# Fitting a nanobody to ribosomal protein eL31

How does a binder cover exposed tryptophans when charges of both signs surround them? That is the problem at this largely helical site on large ribosomal subunit protein eL31 from *Thermococcus gammatolerans*. Aromatic rings favor burial, while charged groups need water or a polar partner.

Target sequence: MPIEPGQEVIFVVPIRKIKKRVPRWKRAPRAAKFVREWIARHAKAEEVKLEPAVNEKLWERGAEKPPNKLRVKVVVEVVDGKRVAKVSLA

Starting nanobody: QLQLVESGGGLVQAGGSLRLSCTASGSIGHAGWFRQGPGKEREFVAVINSNGRGTYYVDSVKGRFTISRDNAKNTLYLQMNSLKSEDTAVYYCAAEDAGERPRGMYWGKGTRVTVSS

Computed backbone of the complex, before any changes:
Amino acid sequence: MPIEPGQEVIFVVPIRKIKKRVPRWKRAPRAAKFVREWIARHAKAEEVKLEPAVNEKLWERGAEKPPNKLRVKVVVEVVDGKRVAKVSLA
Amino acid sequence: QLQLVESGGGLVQAGGSLRLSCTASGSIGHAGWFRQGPGKEREFVAVINSNGRGTYYVDSVKGRFTISRDNAKNTLYLQMNSLKSEDTAVYYCAAEDAGERPRGMYWGKGTRVTVSS
């Protein structure tokens, strides 16, 4: 079901899926890309804005060890006719 | 605790170049640069692996920015060429502490880059 504007929804993003395709030293930056793309699909958002804490969490154990999953809070807003997902840690 | 200090930021005209440095208090592992523009989220810019042979860039800076490192000096660099106004941001370096178990990622305070037209 699509998120109504202003509604808060919790997602658990399955980051571990990228690990077999990505060299170890690129995993955190590729995890950040994966999170954006995953949220865009599941929240049906045209634009995804990650709060700084989300990126920091993905990198906190170094470039090779992003978390296997990430629990996030997503709020979708409509800005100039576009669905924009704002993503924070849950 | 690993400490990171960025330098080299400043005001530069569009089309110009600037070189950022990040000096670490100890040996660093994989390391990278991030930036945060006015009213924007902090975004990934570039990463370099521990031996310096592997690099990866965000698409918007490919071909214009070059990340490098000098492990003897515990220093990370970002050469920024063909600068655009959208590159205006505070630039942060981030690095693993190579001597730490478990590994952590440490961040500098940032250096401001302003690109004027």

All structures here are predicted, and every verdict on binding is computed from their interfaces rather than measured. Numbering is sequential along each chain, without an antibody scheme. Each variant mutates the incumbent, the best nanobody so far, and is compared with it.

## N49L and M105W

Binder N49 rests on target W25, while M105 contacts target W59, E60 and G62 and shares a backbone hydrogen bond with E60. What do leucine and tryptophan do here?

Predicted binding is reduced, and no reliable pose emerges. This variant cannot separate the two mutations, and neither is kept.

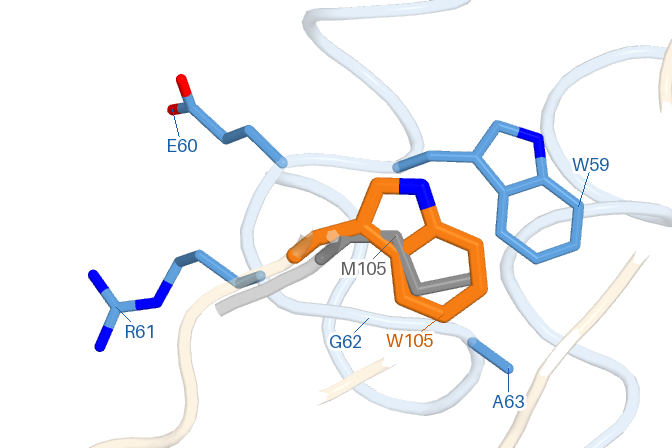
M105W near target W59, E60 and G62, with the old side chain gray, the new one orange and target residues blue. These views use one predicted model apiece and draw its polar contacts as dashes; a bond that most other predictions lack is treated as absent in the text.

## R103Y

Binder R103 only grazes target R61. What follows from replacing it with tyrosine?

The mutation is computed to be unfavorable. Y103 remains peripheral, but binder E41 loses its salt bridge to target R36 while gaining contact with P52, and binder R42 loses its bonds to target N55 and E56. The cost may therefore be indirect.

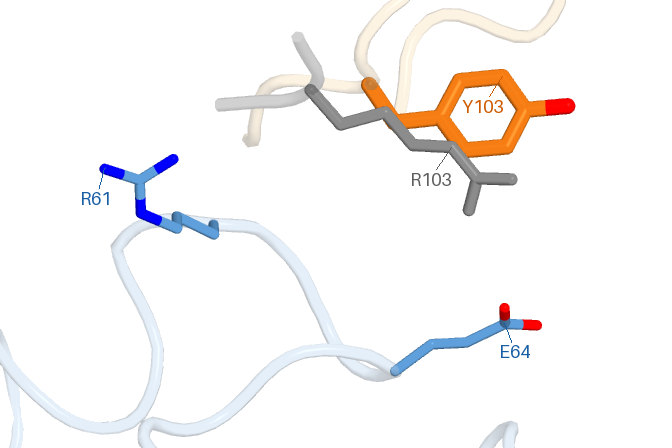
R103Y beside target R61 and E64.

## E96T

Binder E96 lies against target G62 and hydrogen-bonds to the backbone of A63. How does threonine compare?

It reduces predicted binding and leaves the pose uncertain. Threonine is probably too short to reach that backbone.

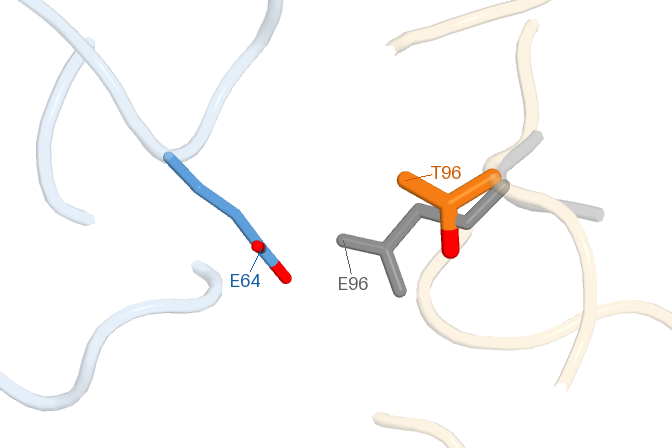
E96T and target E64, with the old binder overlaid on the new pose.

## Y56E and M105I

Binder Y56 spans target W25, K26, P29 and R30, and M105 meets target W59, E60 and G62. What happens with glutamate and isoleucine?

Together they reduce predicted binding. The glutamate forms salt bridges with K26 and R30 but leaves W25 and P29. I105 loses G62, and binder F44 loses W59. Lost packing may outweigh the new charge pairs, though neither mutation is isolated.

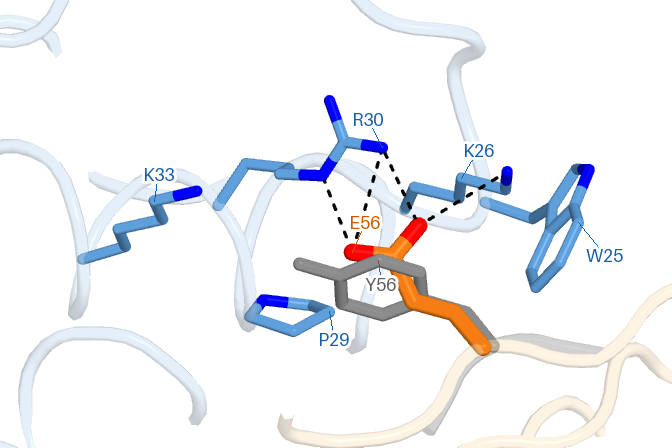
Y56E among target W25, K26, P29 and R30.

## N49L

Binder N49 touches target W25. What does leucine do on its own?

Predicted binding is reduced, with no dependable pose, so N49L is unfavorable even without M105W. Greater hydrophobicity apparently does not suffice beside this ring.

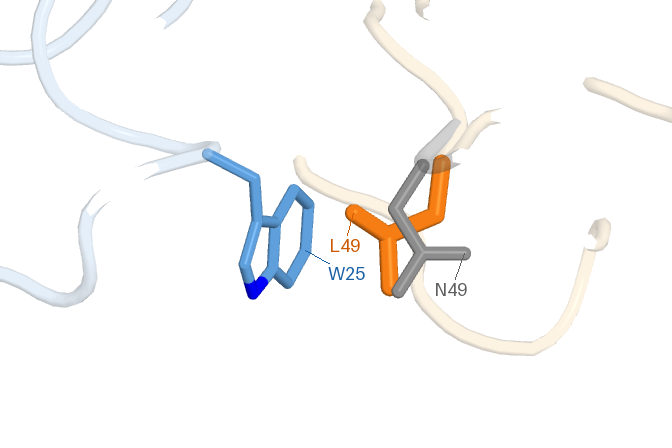
N49L next to target W25.

## N49Y

Would an aromatic tyrosine suit target W25 in place of binder N49?

The exchange is computed to be unfavorable. The binder cannot be placed with confidence, and one possible reason is too little room for a ring.

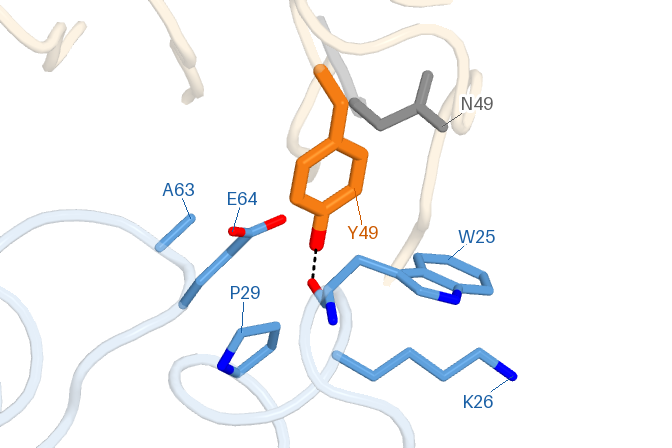
N49Y with target W25, K26, P29, A63 and E64.

## H30F and Y56Q

Binder H30 contacts target W25, A63 and E64, hydrogen-bonding to the last, while Y56 covers target W25, K26, P29 and R30. How do phenylalanine and glutamine fare?

Predicted binding is greatly reduced, and the pose is unresolved. Phenylalanine cannot supply histidine's hydrogen bond, and glutamine lacks tyrosine's broad face. Either loss could matter.

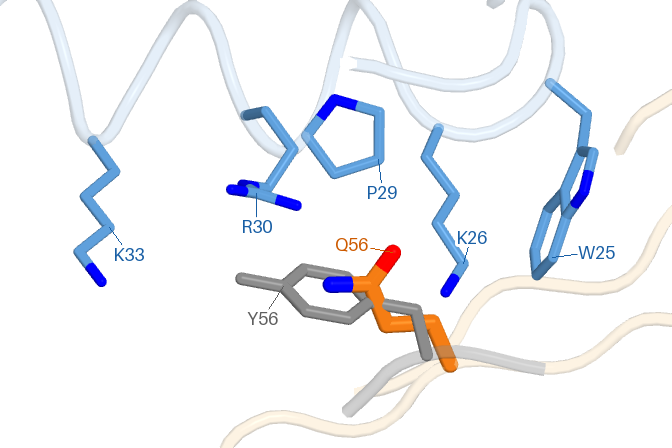
Y56Q facing target W25, K26, P29 and R30.

## N49W

What if binder N49, which leans on target W25, becomes a tryptophan itself?

This is computed to be strongly unfavorable, again without a trustworthy pose. The largest replacement does worse than leucine or tyrosine, which suggests a cramped position.

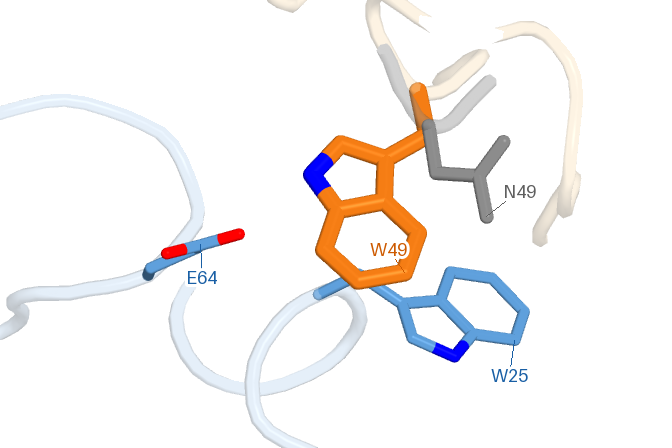
N49W near target W25 and E64.

## H30N and Y56E

Binder H30 hydrogen-bonds to target E64, and both it and Y56 touch target W25. What comes of asparagine and glutamate here?

Predicted binding is about unchanged, so the starting design remains the incumbent. N30 preserves the hydrogen bond and contacts W25 and A63, while the glutamate again pairs with target K26 and R30. Some contacts elsewhere disappear, including binder V47 against target W59. Gains and losses may cancel.

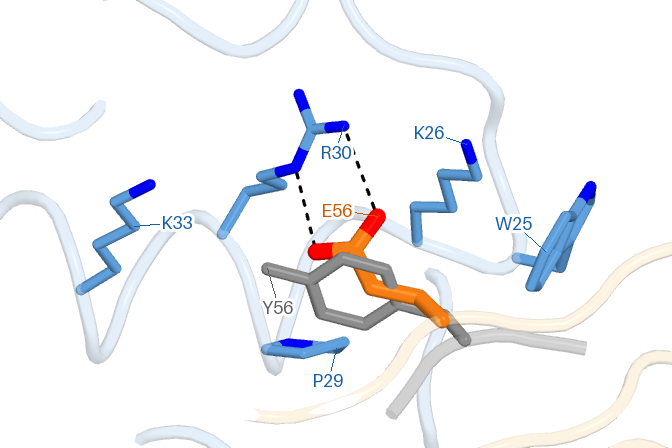
Y56E alongside target K26, R30 and K33.

## Y56I

Binder Y56 reaches target W25, K26, P29 and R30. How does isoleucine serve there?

Predicted binding is reduced. I56 retains only W25, probably because the shorter side chain cannot span the patch in this design.

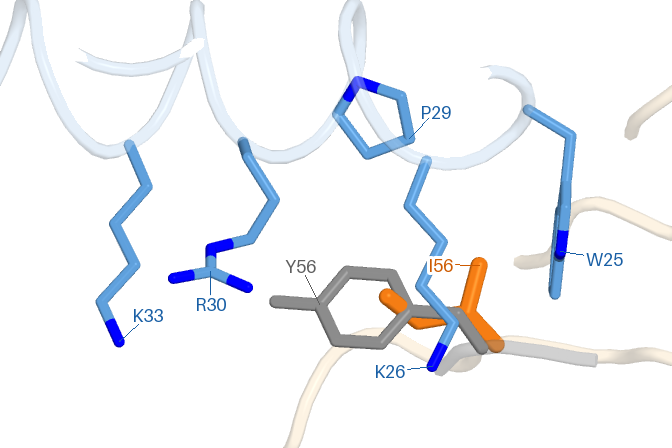
Y56I near target W25, K26, P29 and R30.

## V47L

Binder V47 touches both target tryptophans, W25 and W59. What difference does leucine's extra carbon make?

Predicted binding is greatly improved, and this variant becomes the incumbent. L47 keeps both rings and adds target K26, P29 and A63, although binder M105 loses its packing and backbone bond with target E60. The longer side chain likely fills a nonpolar space that valine leaves partly empty.

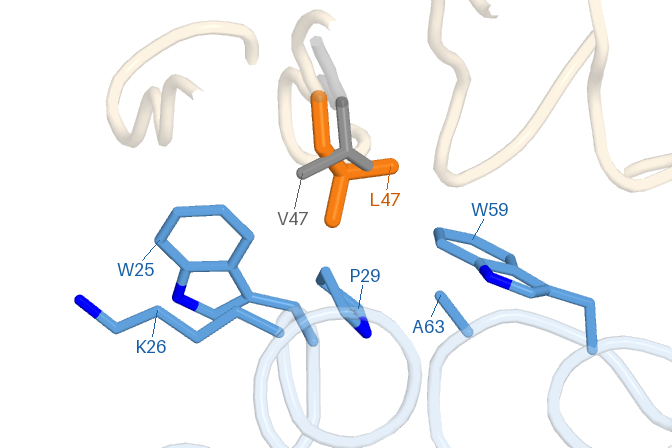
V47L among target W25, K26, P29, W59 and A63.

## Y56I with L47 in place

Binder Y56 still covers target W25, K26, P29 and R30. How does isoleucine fare in this setting?

Now predicted binding is essentially unchanged, and the incumbent keeps tyrosine. I56 reaches the whole patch, and binder M105 regains its backbone bond to target E60. L47 may seat the binder so that a shorter residue suffices: a mutation's effect depends on its neighbors.

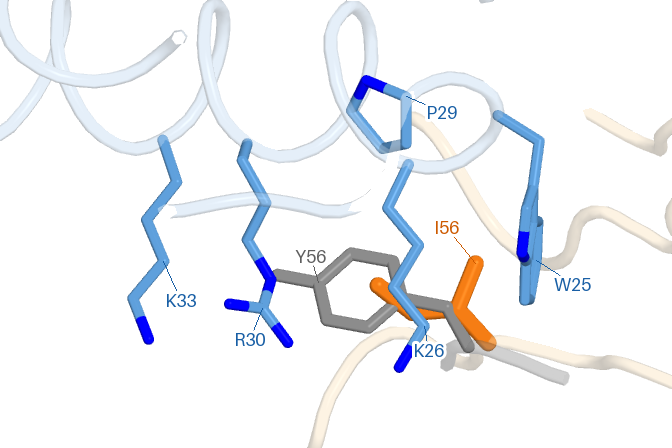
Y56I shown with target W25, K26, P29 and R30.

## M105W

Binder M105 now rests only on target W59. What does tryptophan bring?

The mutation is computed to be roughly neutral and is not adopted. W105 adds target E60 and G62, but binder E41 loses its salt bridge to target R36, perhaps offsetting the extra packing.

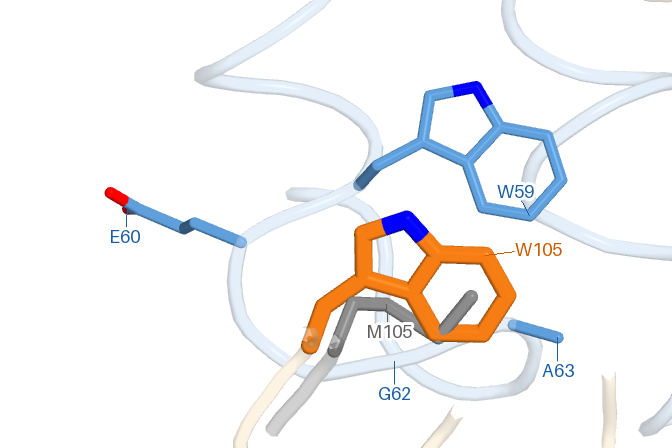
M105W beside target W59, E60, G62 and A63.

## G104R

Binder G104 just brushes target E60, R61 and G62. What happens when it gains an arginine side chain?

Predicted binding is improved, and R104 joins the incumbent. Its contacts remain marginal and do not explain the gain. A stiffer loop or longer-range attraction to E60 is possible.

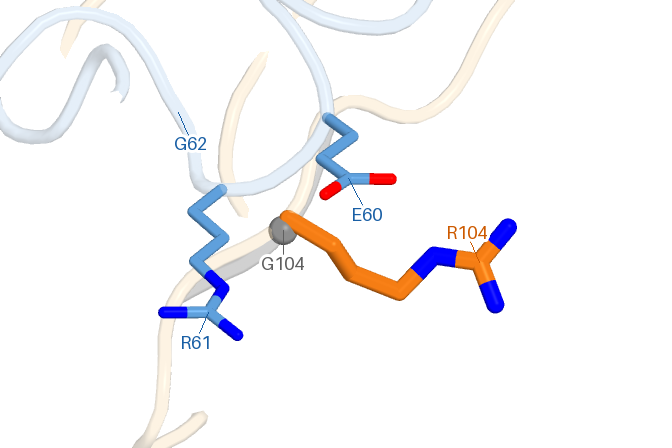
G104R near target E60, R61 and G62.

## G29R and N49P

Binder G29 has no consistent target contact, and N49 sits against target W25. How do arginine and proline perform together?

The pair is computed to be favorable, and both are carried forward. R29 forms a salt bridge with target E64, P49 keeps W25, and binder L47 loses target K26. The charge pair and proline's compact ring could each contribute, but neither is tested alone.

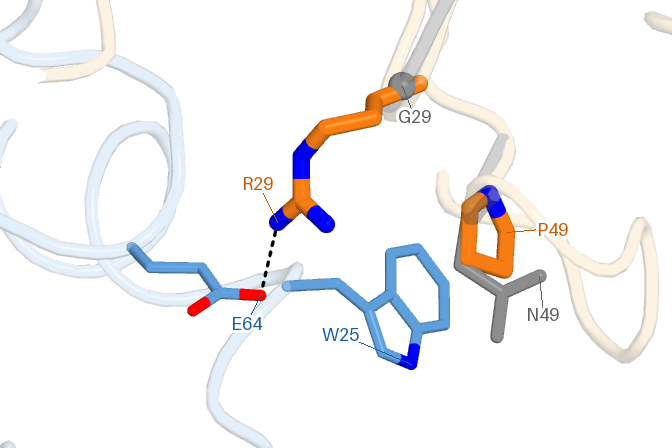
G29R and N49P with target W25 and E64.

## R29Y

Binder R29 pairs with target E64. What is the effect of tyrosine there?

Predicted binding is probably reduced, so arginine stays. Y29 hardly reaches E64, and binder E41 loses a hydrogen bond to the backbone of target L50. This tentatively supports a role for the salt bridge.

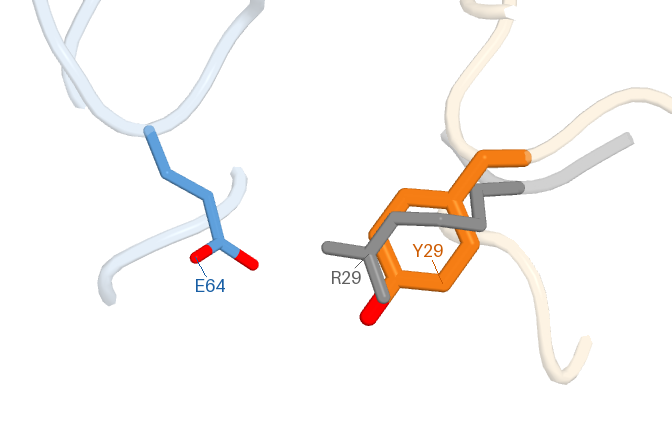
R29Y next to target E64.

## P49V

Binder P49 lies on target W25. How does valine compare?

Valine reduces predicted binding and is dropped. It still touches W25, and binder L47 regains target K26, but binder E41 trades its bonds to target R36 and L50 for contact with P52. Proline's compact, constrained shape may position the binder better.

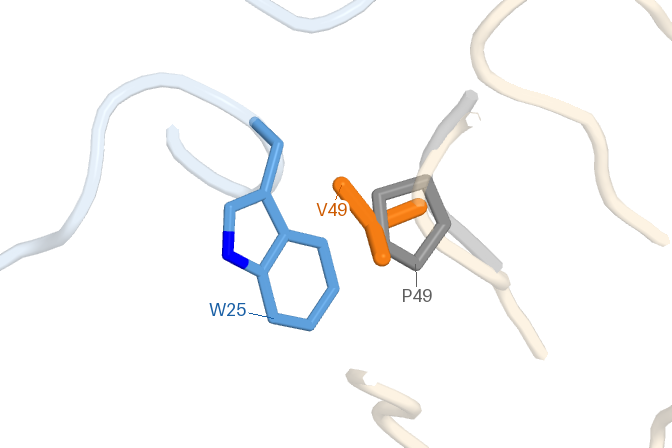
P49V beside target W25.

## The final design

The best design carries G29R, V47L, N49P and G104R. Its predicted binding is greatly improved over the start, and its interface is modelled with confidence.

Final sequence: QLQLVESGGGLVQAGGSLRLSCTASGSIRHAGWFRQGPGKEREFVALIPSNGRGTYYVDSVKGRFTISRDNAKNTLYLQMNSLKSEDTAVYYCAAEDAGERPRRMYWGKGTRVTVSS

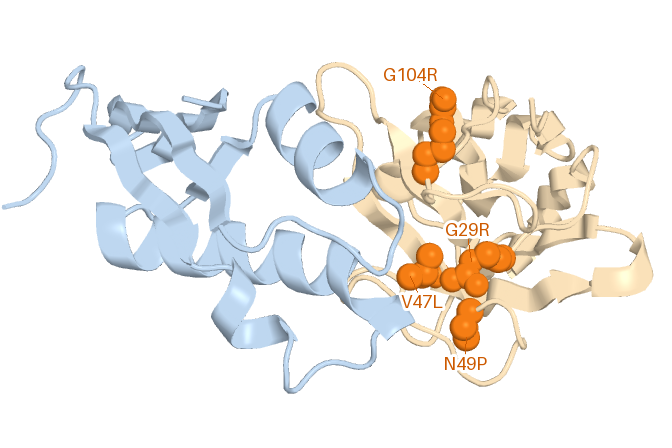
The final complex, with the target pale blue, the binder pale orange and side chains that differ from the start as orange spheres.

## What this target wants

The predictions favor a closely fitted nonpolar surface over target W25, P29 and W59. Binder L47 touches all three and gives the clearest single gain. Around it, F34, F44 and M105 meet W59, while Y56 covers W25 and its neighbors. Isoleucine is tolerated at 56 once L47 is present. Position 49 favors a compact residue, asparagine or, alongside R29, proline.

At the rim, the models favor polar partners: a hydrogen-bonding side chain at binder position 30 and probably arginine at 29 for target E64, binder E96 for the target A63 backbone, and binder E41 for target R36 and the L50 backbone. Arginine is also preferred to glycine at 104, for unclear reasons.

The predictions argue against leucine, valine or aromatic rings at binder position 49, threonine at 96 and tyrosine at 103. They also suggest caution when a new salt bridge or extra packing comes at the expense of existing contacts.